# Substitutions in a Minibinder Against a Clp Protease N-terminal Domain Protein

The target was a Clp protease N-terminal domain-containing protein from Actinomadura.

Target sequence: MMTLASFDPSARHALIRAGLLTEGPTLGTRPLLHALLEDGPIAGLDLTPDFAGRSQRDLLATLGIDVDDVHRRASEATSLRLDDPSLWRLRRSPFLPLRVTLTGPGTQVTLNEAARKTLEVALWAARRRGHPSASREDLLWGLLADRGNKAVQILRSRNIDLRTLWTALGAA

Starting minibinder: MSEEELKGMIELLDALADSPGITESEKSSIEELKEAFKSSDKPITESDLPPFVLYKADKNGYELYQPAPGEGLAVRKR

The predicted pose of the binder on its target:
């Protein structure tokens, strides 16, 4: 079910942070990837070695992400308690089933097709693995379900081997 | 990997290449997978398959299963 309760606390936090980091009406995979990387290693994988010699800031900036502005906005949102999960809602439209929205204090965004697919695949993966809710690892695995989205382009531009990554996520 | 297991996997991949909503990037990935599987004697494991293959196979009514312990994945349509 496409609700925040279907995601575990860490995945919920990443979704909310992605929403807070989105500047327009549409939530895509770039802010989602940023939020997933913000909380450190996933499934025992430390993606930091894959960025060694370059800062995470440089990686994201290459694809148009202003890391300093994103960090500032995220810090401000935390101090105002805007990331409180009880203030947020993820909902699939009952009339337009491809329309999924994330709403919270000062935020109302629609997931684009790639972000929606990421969440759908993550929920499917959690069920398939017998987990009661989707994790950060499931979200990243779901992100890899579409070779053409912006987040995957970022990973490939940094020479991250996607096969190695999804293999490690599957083994977790 | 048996000739039947390879044939089933190739048929699945061909069906997914024709499935609704498949992208050109995904079609390219399917062709690479088919070449890799045809040129290898190793059993196919779940981790050899990209996430979109596992997801689309399920959505298109296919089941991936291990016929016996130590064997690779086989394919059947539900």
């Amino acid at each position: 079910m496409m609700t925040l309760a279907s995601f575990d606390p860490s995945a919920r936090h990443a979704l909310i942070r992605a929403g807070l980091l989105t500047e327009g009406p549409t939530l895509g995979t770039r802010p989602l990837l940023h939020a997933l990387l913000e909380d450190g290693p996933i499934a025992g994988l430390d993606l930091t070695p894959d960025f060694a010699g370059r800062s995470q800031r440089d990686l994201l900036a290459t694809l148009g992400i202003d890391v300093d502005d994103v960090h500032r906005r995220a810090s401000e949102a935390t101090s105002l308690r805007l990331d409180d999960p009880s203030l947020w809602r993820l909902r699939r439209s009952p009339f337009l089933p491809l329309r999924v929205t994330l709403t919270g204090p000062g935020t109302q965004v629609t997931l684009n097709e790639a972000a929606r697919k990421t969440l759908e695949v993550a929920l499917w993966a959690a069920r398939r693995r017998g987990h009661p809710s989707a994790s950060r690892e499931d979200l990243l695995w779901g992100l890899l379900a579409d070779r053409g989205n912006k987040a995957v382009q970022i990973l490939r531009s940094r020479n991250i081997d996607l096969r190695t990554l999804w293999t490690a996520l599957g083994a977790a | 990997m048996s000739e039947e297991e390879l044939k089933g996997m190739i048929e699945l991949l061909d069906a997914l290449a024709d499935s609704p909503g498949i992208t050109e990037s995904e079609k390219s990935s399917i062709e690479e997978l088919k070449e890799a599987f045809k040129s290898s004697d190793k059993p196919i494991t779940e981790s050899d398959l990209p996430p979109f293959v596992l997801y689309k196979a399920d959505k298109n009514g296919y089941e991936l299963y291990q016929p016996a312990p130590g064997e690779g994945l086989a394919v059947r349509k539900r």

The structures and binding effects reported here are plausible, but all are computed predictions, not measurements.

## 1. S39A + Q66N

With S39A and Q66N together, the binder's predicted hold on the target was essentially unchanged, and the starting design remained the incumbent. S39 lay in the binder's helix 2 and Q66 in a loop. Neither had a lasting contact with the target, and neither A39 nor N66 made one. The one visible difference was elsewhere: the binder's S29 no longer rested against the target's R147. Because both substitutions fell outside the interface, a small effect is unsurprising.

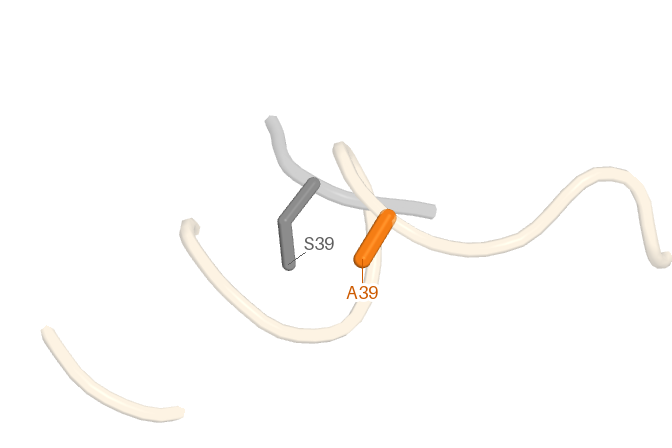
S39A in close-up, with the old side chain in gray and the new one in orange; no target residue, which would be blue, is near enough to be drawn. Each close-up shows one of several predicted models, with close polar atoms joined by dashes; the text goes by what most predictions agree on, which may be fewer bonds.

## 2. F52M + Y55I

The design carrying F52M and Y55I was predicted to bind the target far worse than the incumbent, which was kept. Both residues sat in the binder's helix 3. F52 had lain against the target's A145, while Y55 had covered V121 and W124. The variant's binding pose could not be modelled with confidence, so no new contacts can be described. Isoleucine lacks the aromatic ring that Y55 offered to W124, which may have contributed, but the pair does not show which substitution did the damage.

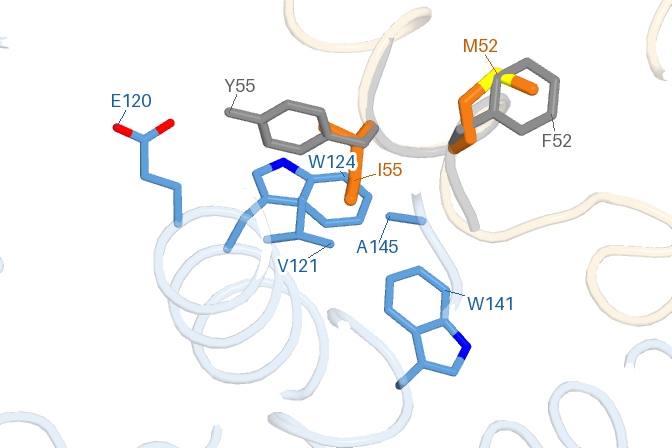
F52M and Y55I, with the variant laid onto the earlier design's pose, near E120, V121, W124, W141 and A145 of the target.

## 3. E26D + Y55L

Mutant: E26D plus Y55L; predicted classification: strongly affinity-reducing relative to the incumbent, which stayed in place. E26, in the binder's helix 2, had formed a salt bridge with the target's K117 while lying close to the like-charged D146. Y55 had again supplied the aromatic contact with V121 and W124. No reliable pose emerged for the variant. Aspartate is shorter than glutamate, and leucine has no aromatic ring, so either loss could have mattered. Both designs that replaced Y55 with an aliphatic residue fared badly, though each carried a second substitution.

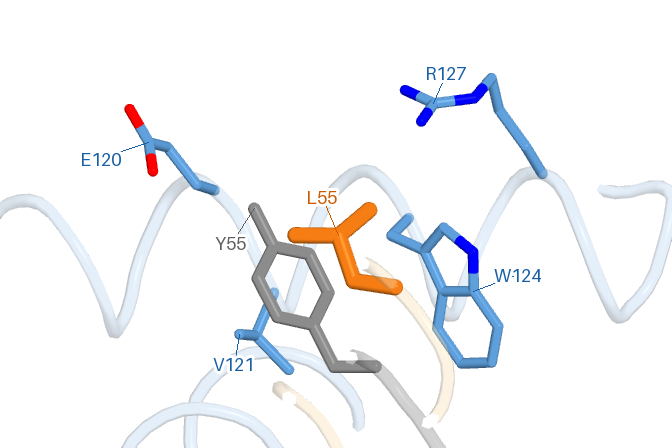
Y55L in close-up, with E120, V121, W124 and R127 of the target.

## 4. E46K + Q66D

The variant with E46K and Q66D probably bound more strongly than the incumbent, according to the prediction, and it became the new incumbent. E46, in a binder loop, had paired with the target's R128. K46 lost that salt bridge and lay near R128 with the same charge, but its side chain now rested against A171. Q66 had no lasting target contact, and neither did D66.

Elsewhere, the binder's L54 gained contact with A171 but lost W124, while S29 and S47 lost their contacts with R147 and T167. These changes do not clearly explain the gain, and the two substitutions were not separated.

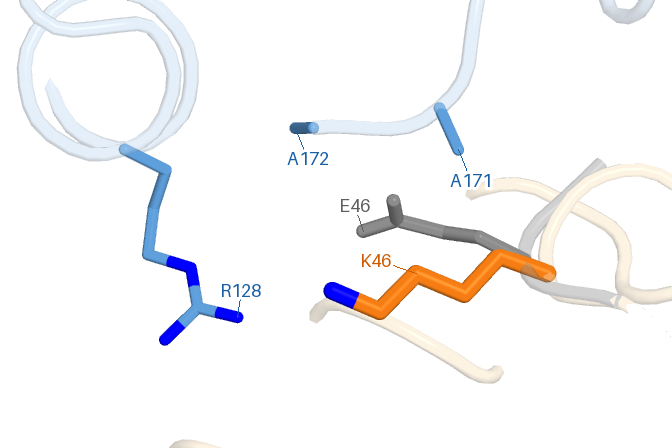
E46K in close-up, with R128, A171 and A172 of the target.

## 5. P51A + K59R

For the variant with P51A and K59R, predicted affinity was greatly decreased relative to the incumbent, which was retained. P51 opened the binder's helix 3 and was buried among the target's W141, L144, A145 and W166. K59, farther along the helix, made only slight contact with W124. The modelled complex gave no dependable pose. Alanine is smaller than proline and would probably have filled less of the space between those residues, although K59R cannot be excluded as a contributor.

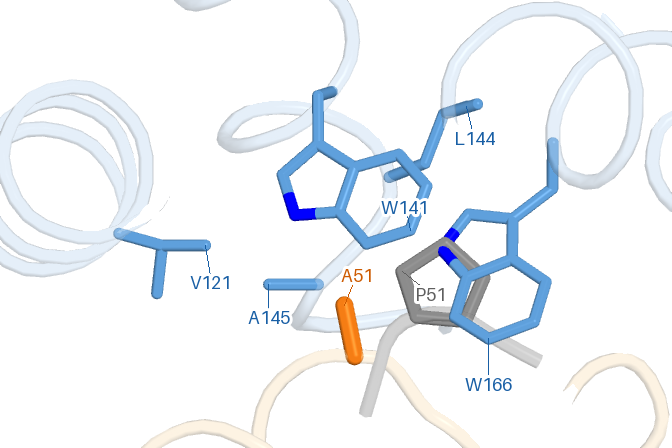
P51A in close-up, with V121, W141, L144, A145 and W166 of the target.

## 6. L49V + P50A

L49V and P50A together made the design bind the target far worse, by prediction, and the incumbent held its place. These neighbors lay in the binder loop leading into helix 3. P50 had pressed against the target's W166, which L49 only grazed. With both changed, the pose could no longer be assigned with confidence. Both replacements are smaller than the originals, so reduced coverage of W166 is a reasonable inference, but the share owed to each is unknown.

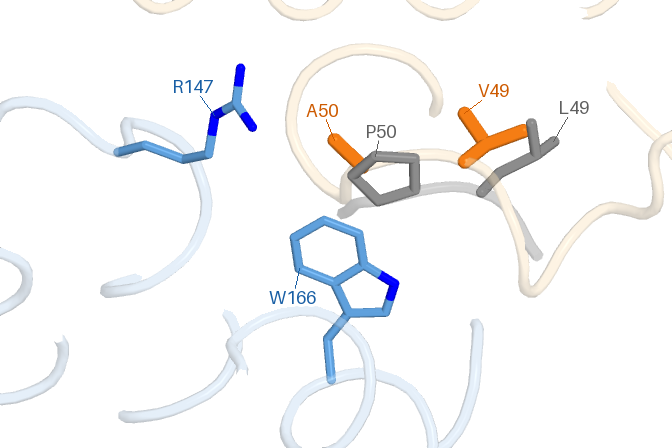
L49V and P50A in close-up, with R147 and W166 of the target.

## 7. S25D + S29V

With S25D and S29V, the binder's predicted hold on the target loosened, and the incumbent was not replaced. Both serines were in the binder's helix 2 and had made only slight contact with the target: S25 with R147 and R156, S29 with R147. D25 formed salt bridges with both arginines, and V29 rested against R147. Meanwhile, the backbone hydrogen bond from the binder's S47 to W166 disappeared. That loss may have counted against the design, but the contacts alone do not explain why the apparent gains failed to compensate.

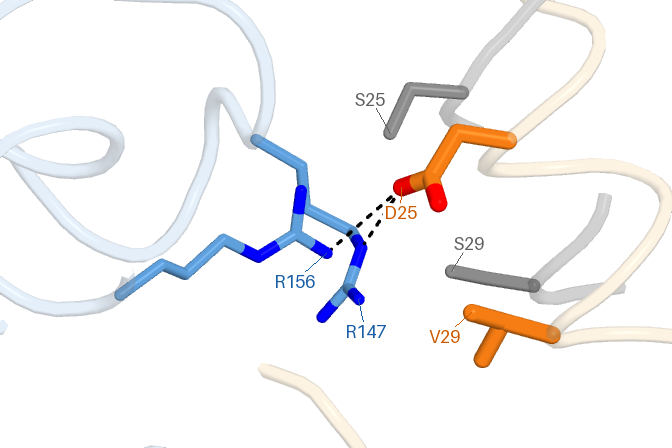
S25D and S29V in close-up, with R147 and R156 of the target.

## 8. F52L

Mutant: F52L; predicted classification: affinity-reducing. The incumbent was unchanged. In helix 3 of the binder, F52 had touched the target's A145 and R147, whereas L52 kept only A145. The binder's K46 and L54 also lost their contacts with A171. Against this, E26 and E32 gained salt bridges with K117 and R147, and S47 gained a backbone hydrogen bond to T167. Leucine's smaller, nonaromatic side chain may have covered less of this surface, at a cost the new polar contacts did not offset.

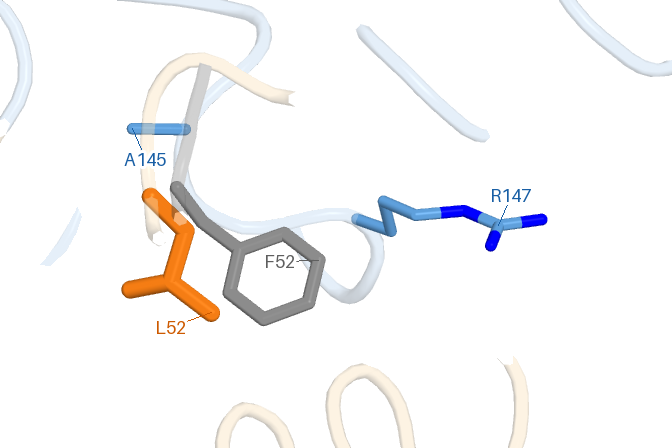
F52L in close-up, with A145 and R147 of the target.

## 9. S29W

The S29W variant probably bound more strongly than the incumbent, the model indicated, and it became the new incumbent. In the binder's helix 2, S29 had made only slight contact with the target's R147. W29 lay against both R147 and W166. Nearby, E26 and E32 formed salt bridges with K117 and R147, and S28 formed a hydrogen bond to R147, while F52 lost its contact with R147. The large aromatic side chain probably helped by covering surface that serine was too small to reach.

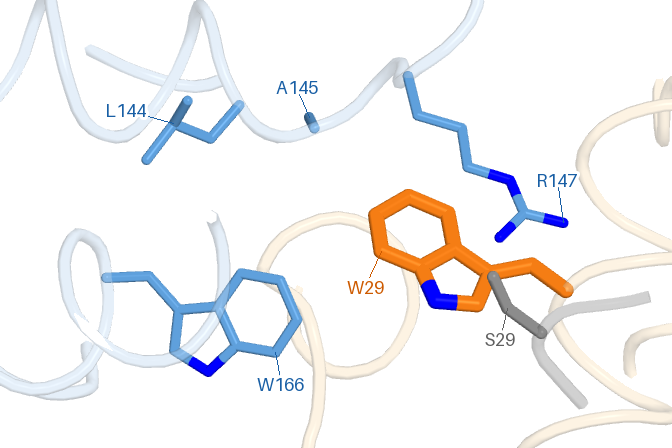
S29W in close-up, with L144, A145, R147 and W166 of the target.

## 10. L64I

For the L64I variant, predicted affinity was greatly decreased relative to the incumbent, which was kept. L64 belonged to the binder's strand 1 and had no lasting contact with the target; I64 had none either. Elsewhere, the binder's D58 lost its salt bridge with R128, while S47 gained a backbone hydrogen bond to T167. These modest changes do not account for so large a predicted loss. An effect within the binder itself is possible, but the contacts cannot show it.

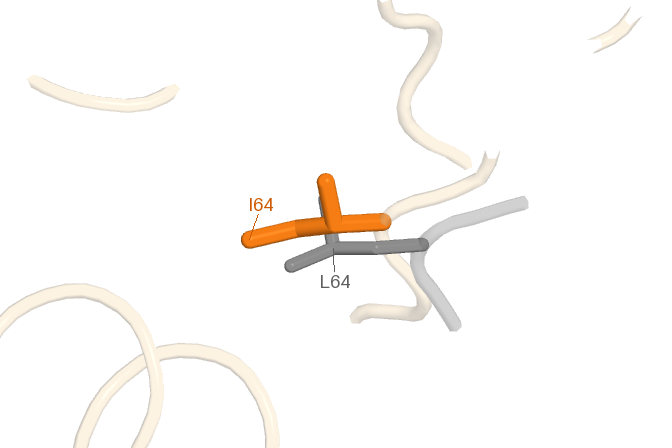
L64I in close-up; no target residue is near enough to be drawn.

## 11. E26Y + E32K

E26Y and E32K together made the design bind the target far worse, by prediction, so the incumbent remained. Both glutamates were in the binder's helix 2, where E26 had paired with the target's K117 and E32 with R147. No trustworthy pose was found for the variant. Tyrosine carries no charge to pair with K117, and lysine would place a positive charge near the positive R147. The loss of favorable charge pairing is therefore a likely factor, though the two effects cannot be separated.

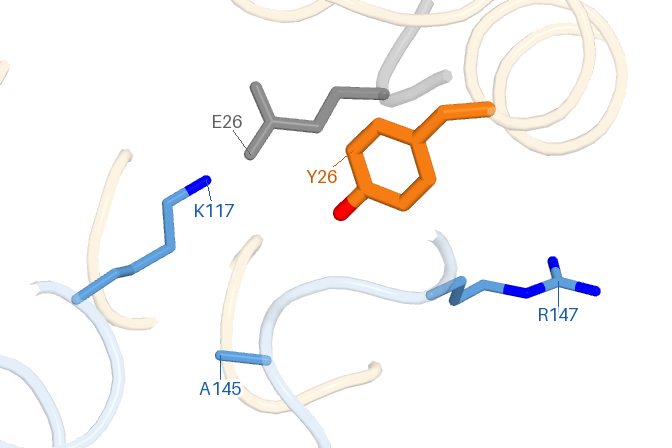
E26Y in close-up, with K117, A145 and R147 of the target.

## 12. S28E

With S28E, the binder's predicted hold on the target was about the same, and the incumbent was not displaced. In the binder's helix 2, S28 had formed a hydrogen bond to the target's R147. E28 made only slight contact with that arginine, despite its opposite charge. The lost hydrogen bond was thus probably of little consequence, perhaps because other binder residues still engaged R147.

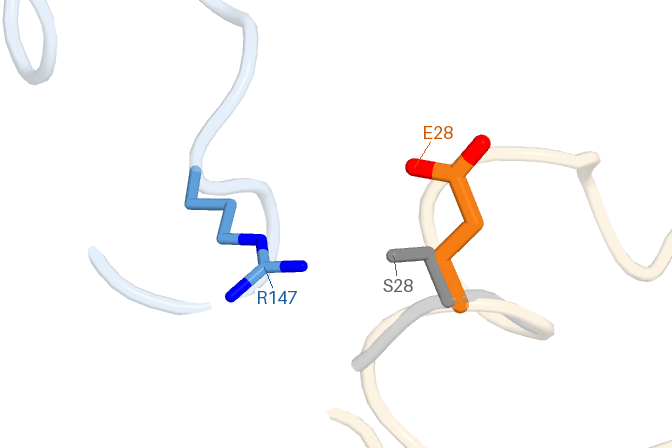
S28E in close-up, with R147 of the target.

## 13. E26Q + L54F

Mutant: E26Q plus L54F; predicted classification: affinity-enhancing. This design became the new incumbent. In the binder's helix 2, E26 had formed a salt bridge with the target's K117. Q26 instead used its side chain to hydrogen-bond to the backbone of A145, and it rested against D146. In helix 3, F54 kept L54's contacts with W124, W141 and A171.

The binder's G21 also gained a backbone hydrogen bond to K117, and T23 a hydrogen bond to D146. A neutral glutamine may suit the neighborhood of the negative D146 better than glutamate, but the benefit cannot be divided between the two substitutions.

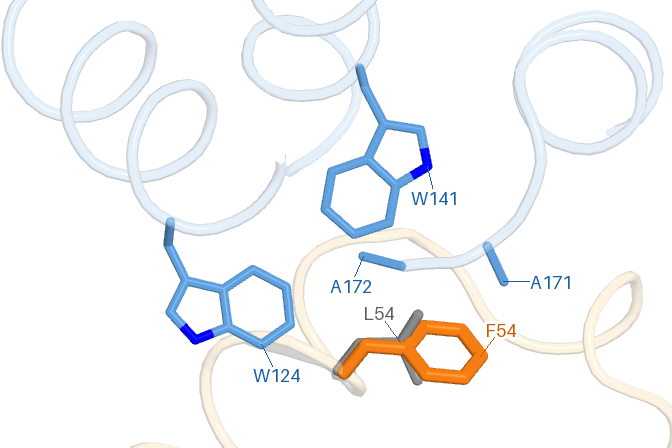
L54F in close-up, with W124, W141, A171 and A172 of the target.

## 14. W29E + K46M

The variant with W29E and K46M probably bound less strongly than the incumbent, which the prediction left in place. W29, in the binder's helix 2, had covered the target's D146, R147 and W166. E29 kept only R147, adding a salt bridge to it. In the loop, K46 had rested against A171, but M46 found no lasting contact, and F54 lost A171 as well. One plausible reason is that a salt bridge did not make up for the lost aromatic surface, although K46M may also have contributed.

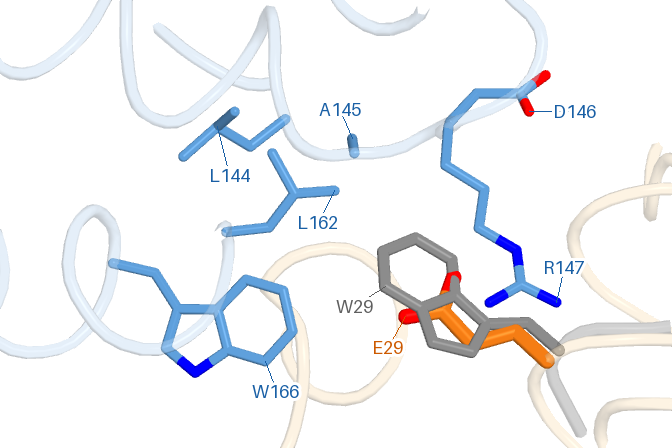
W29E in close-up, with L144, A145, D146, R147, L162 and W166 of the target.

## 15. F52M

For the F52M variant, predicted affinity was matched to that of the incumbent, which was retained. F52, in the binder's helix 3, had lain against the target's A145, and M52 did the same. Methionine is also large and nonpolar, which probably let it serve equally well in this design.

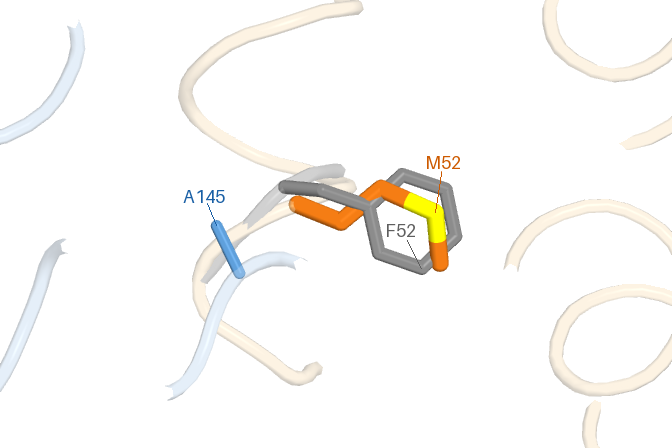
F52M in close-up, with A145 of the target.

## 16. P51W

P51W made the design bind the target far worse, by prediction, and the incumbent was kept. P51, at the start of the binder's helix 3, had been enclosed by the target's W141, L144, A145 and W166. The variant yielded no pose that could be trusted. Tryptophan is much bulkier than proline, so crowding at this enclosed position is a likely reason.

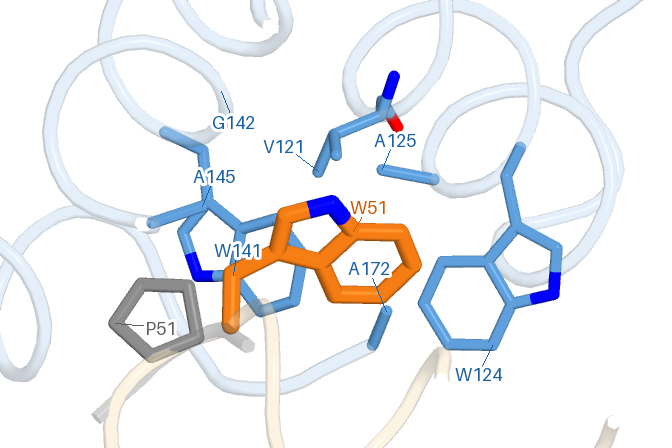
P51W, with the variant laid onto the earlier design's pose, near V121, W124, A125, W141, G142, A145 and A172 of the target.

## The Final Design

The best design overall was the one reached with E26Q + L54F. It differed from the start by E26Q, S29W, E46K, L54F and Q66D, and was predicted to bind far more strongly than the starting design.

Final minibinder: MSEEELKGMIELLDALADSPGITESQKSWIEELKEAFKSSDKPITKSDLPPFVFYKADKNGYELYDPAPGEGLAVRKR

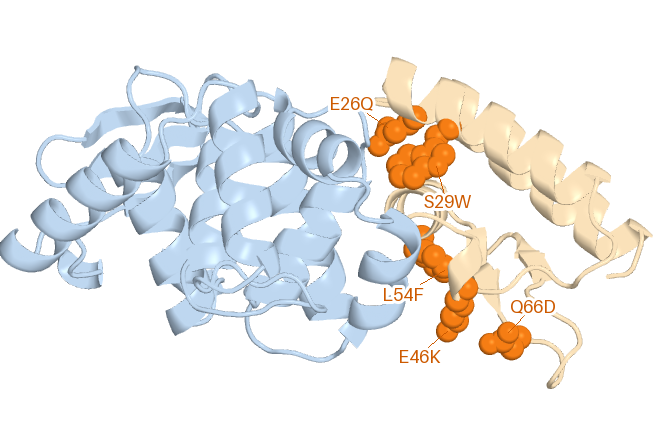
The whole final complex, with the target in pale blue, the binder in pale orange, and the side chains that differ from the start as orange spheres.

## What This Target Wants From a Binder

The predictions favor a nonpolar, partly aromatic surface on the binder, placed against the target's W124, W141, A145 and W166. Position 51 appeared to need a compact proline: tryptophan fared far worse, as did alanine alongside K59R. P50 is also best kept, though its replacement was tried only with L49V. At 55, the predictions favor tyrosine over isoleucine or leucine, with the caution that both came with other substitutions. Position 54 accepted phenylalanine in an improved pair. At 52, a large nonpolar side chain was favored; leucine was worse in an earlier design, while methionine matched phenylalanine in the last one.

On helix 2, tryptophan at 29 had the clearest support, since it improved the design alone. Glutamine at 26 was a promising neighbor for D146, but was not tested by itself. Acidic residues suit the target's basic patches: E32 faced R147, D48 faced R163 and D58 faced R128. Of these, only E32 was changed, and only alongside E26Y. Opposite charge was no guarantee, however, as S25D + S29V showed. Lysine at 46 came with an improvement despite lying near R128, so its role remains uncertain.

The predictions advise against shrinking or overfilling the proline site, stripping aromatic surface from helix 3, or placing positive charge beside R147. They also advise caution away from the interface, where L64I was costly for reasons the contacts did not reveal.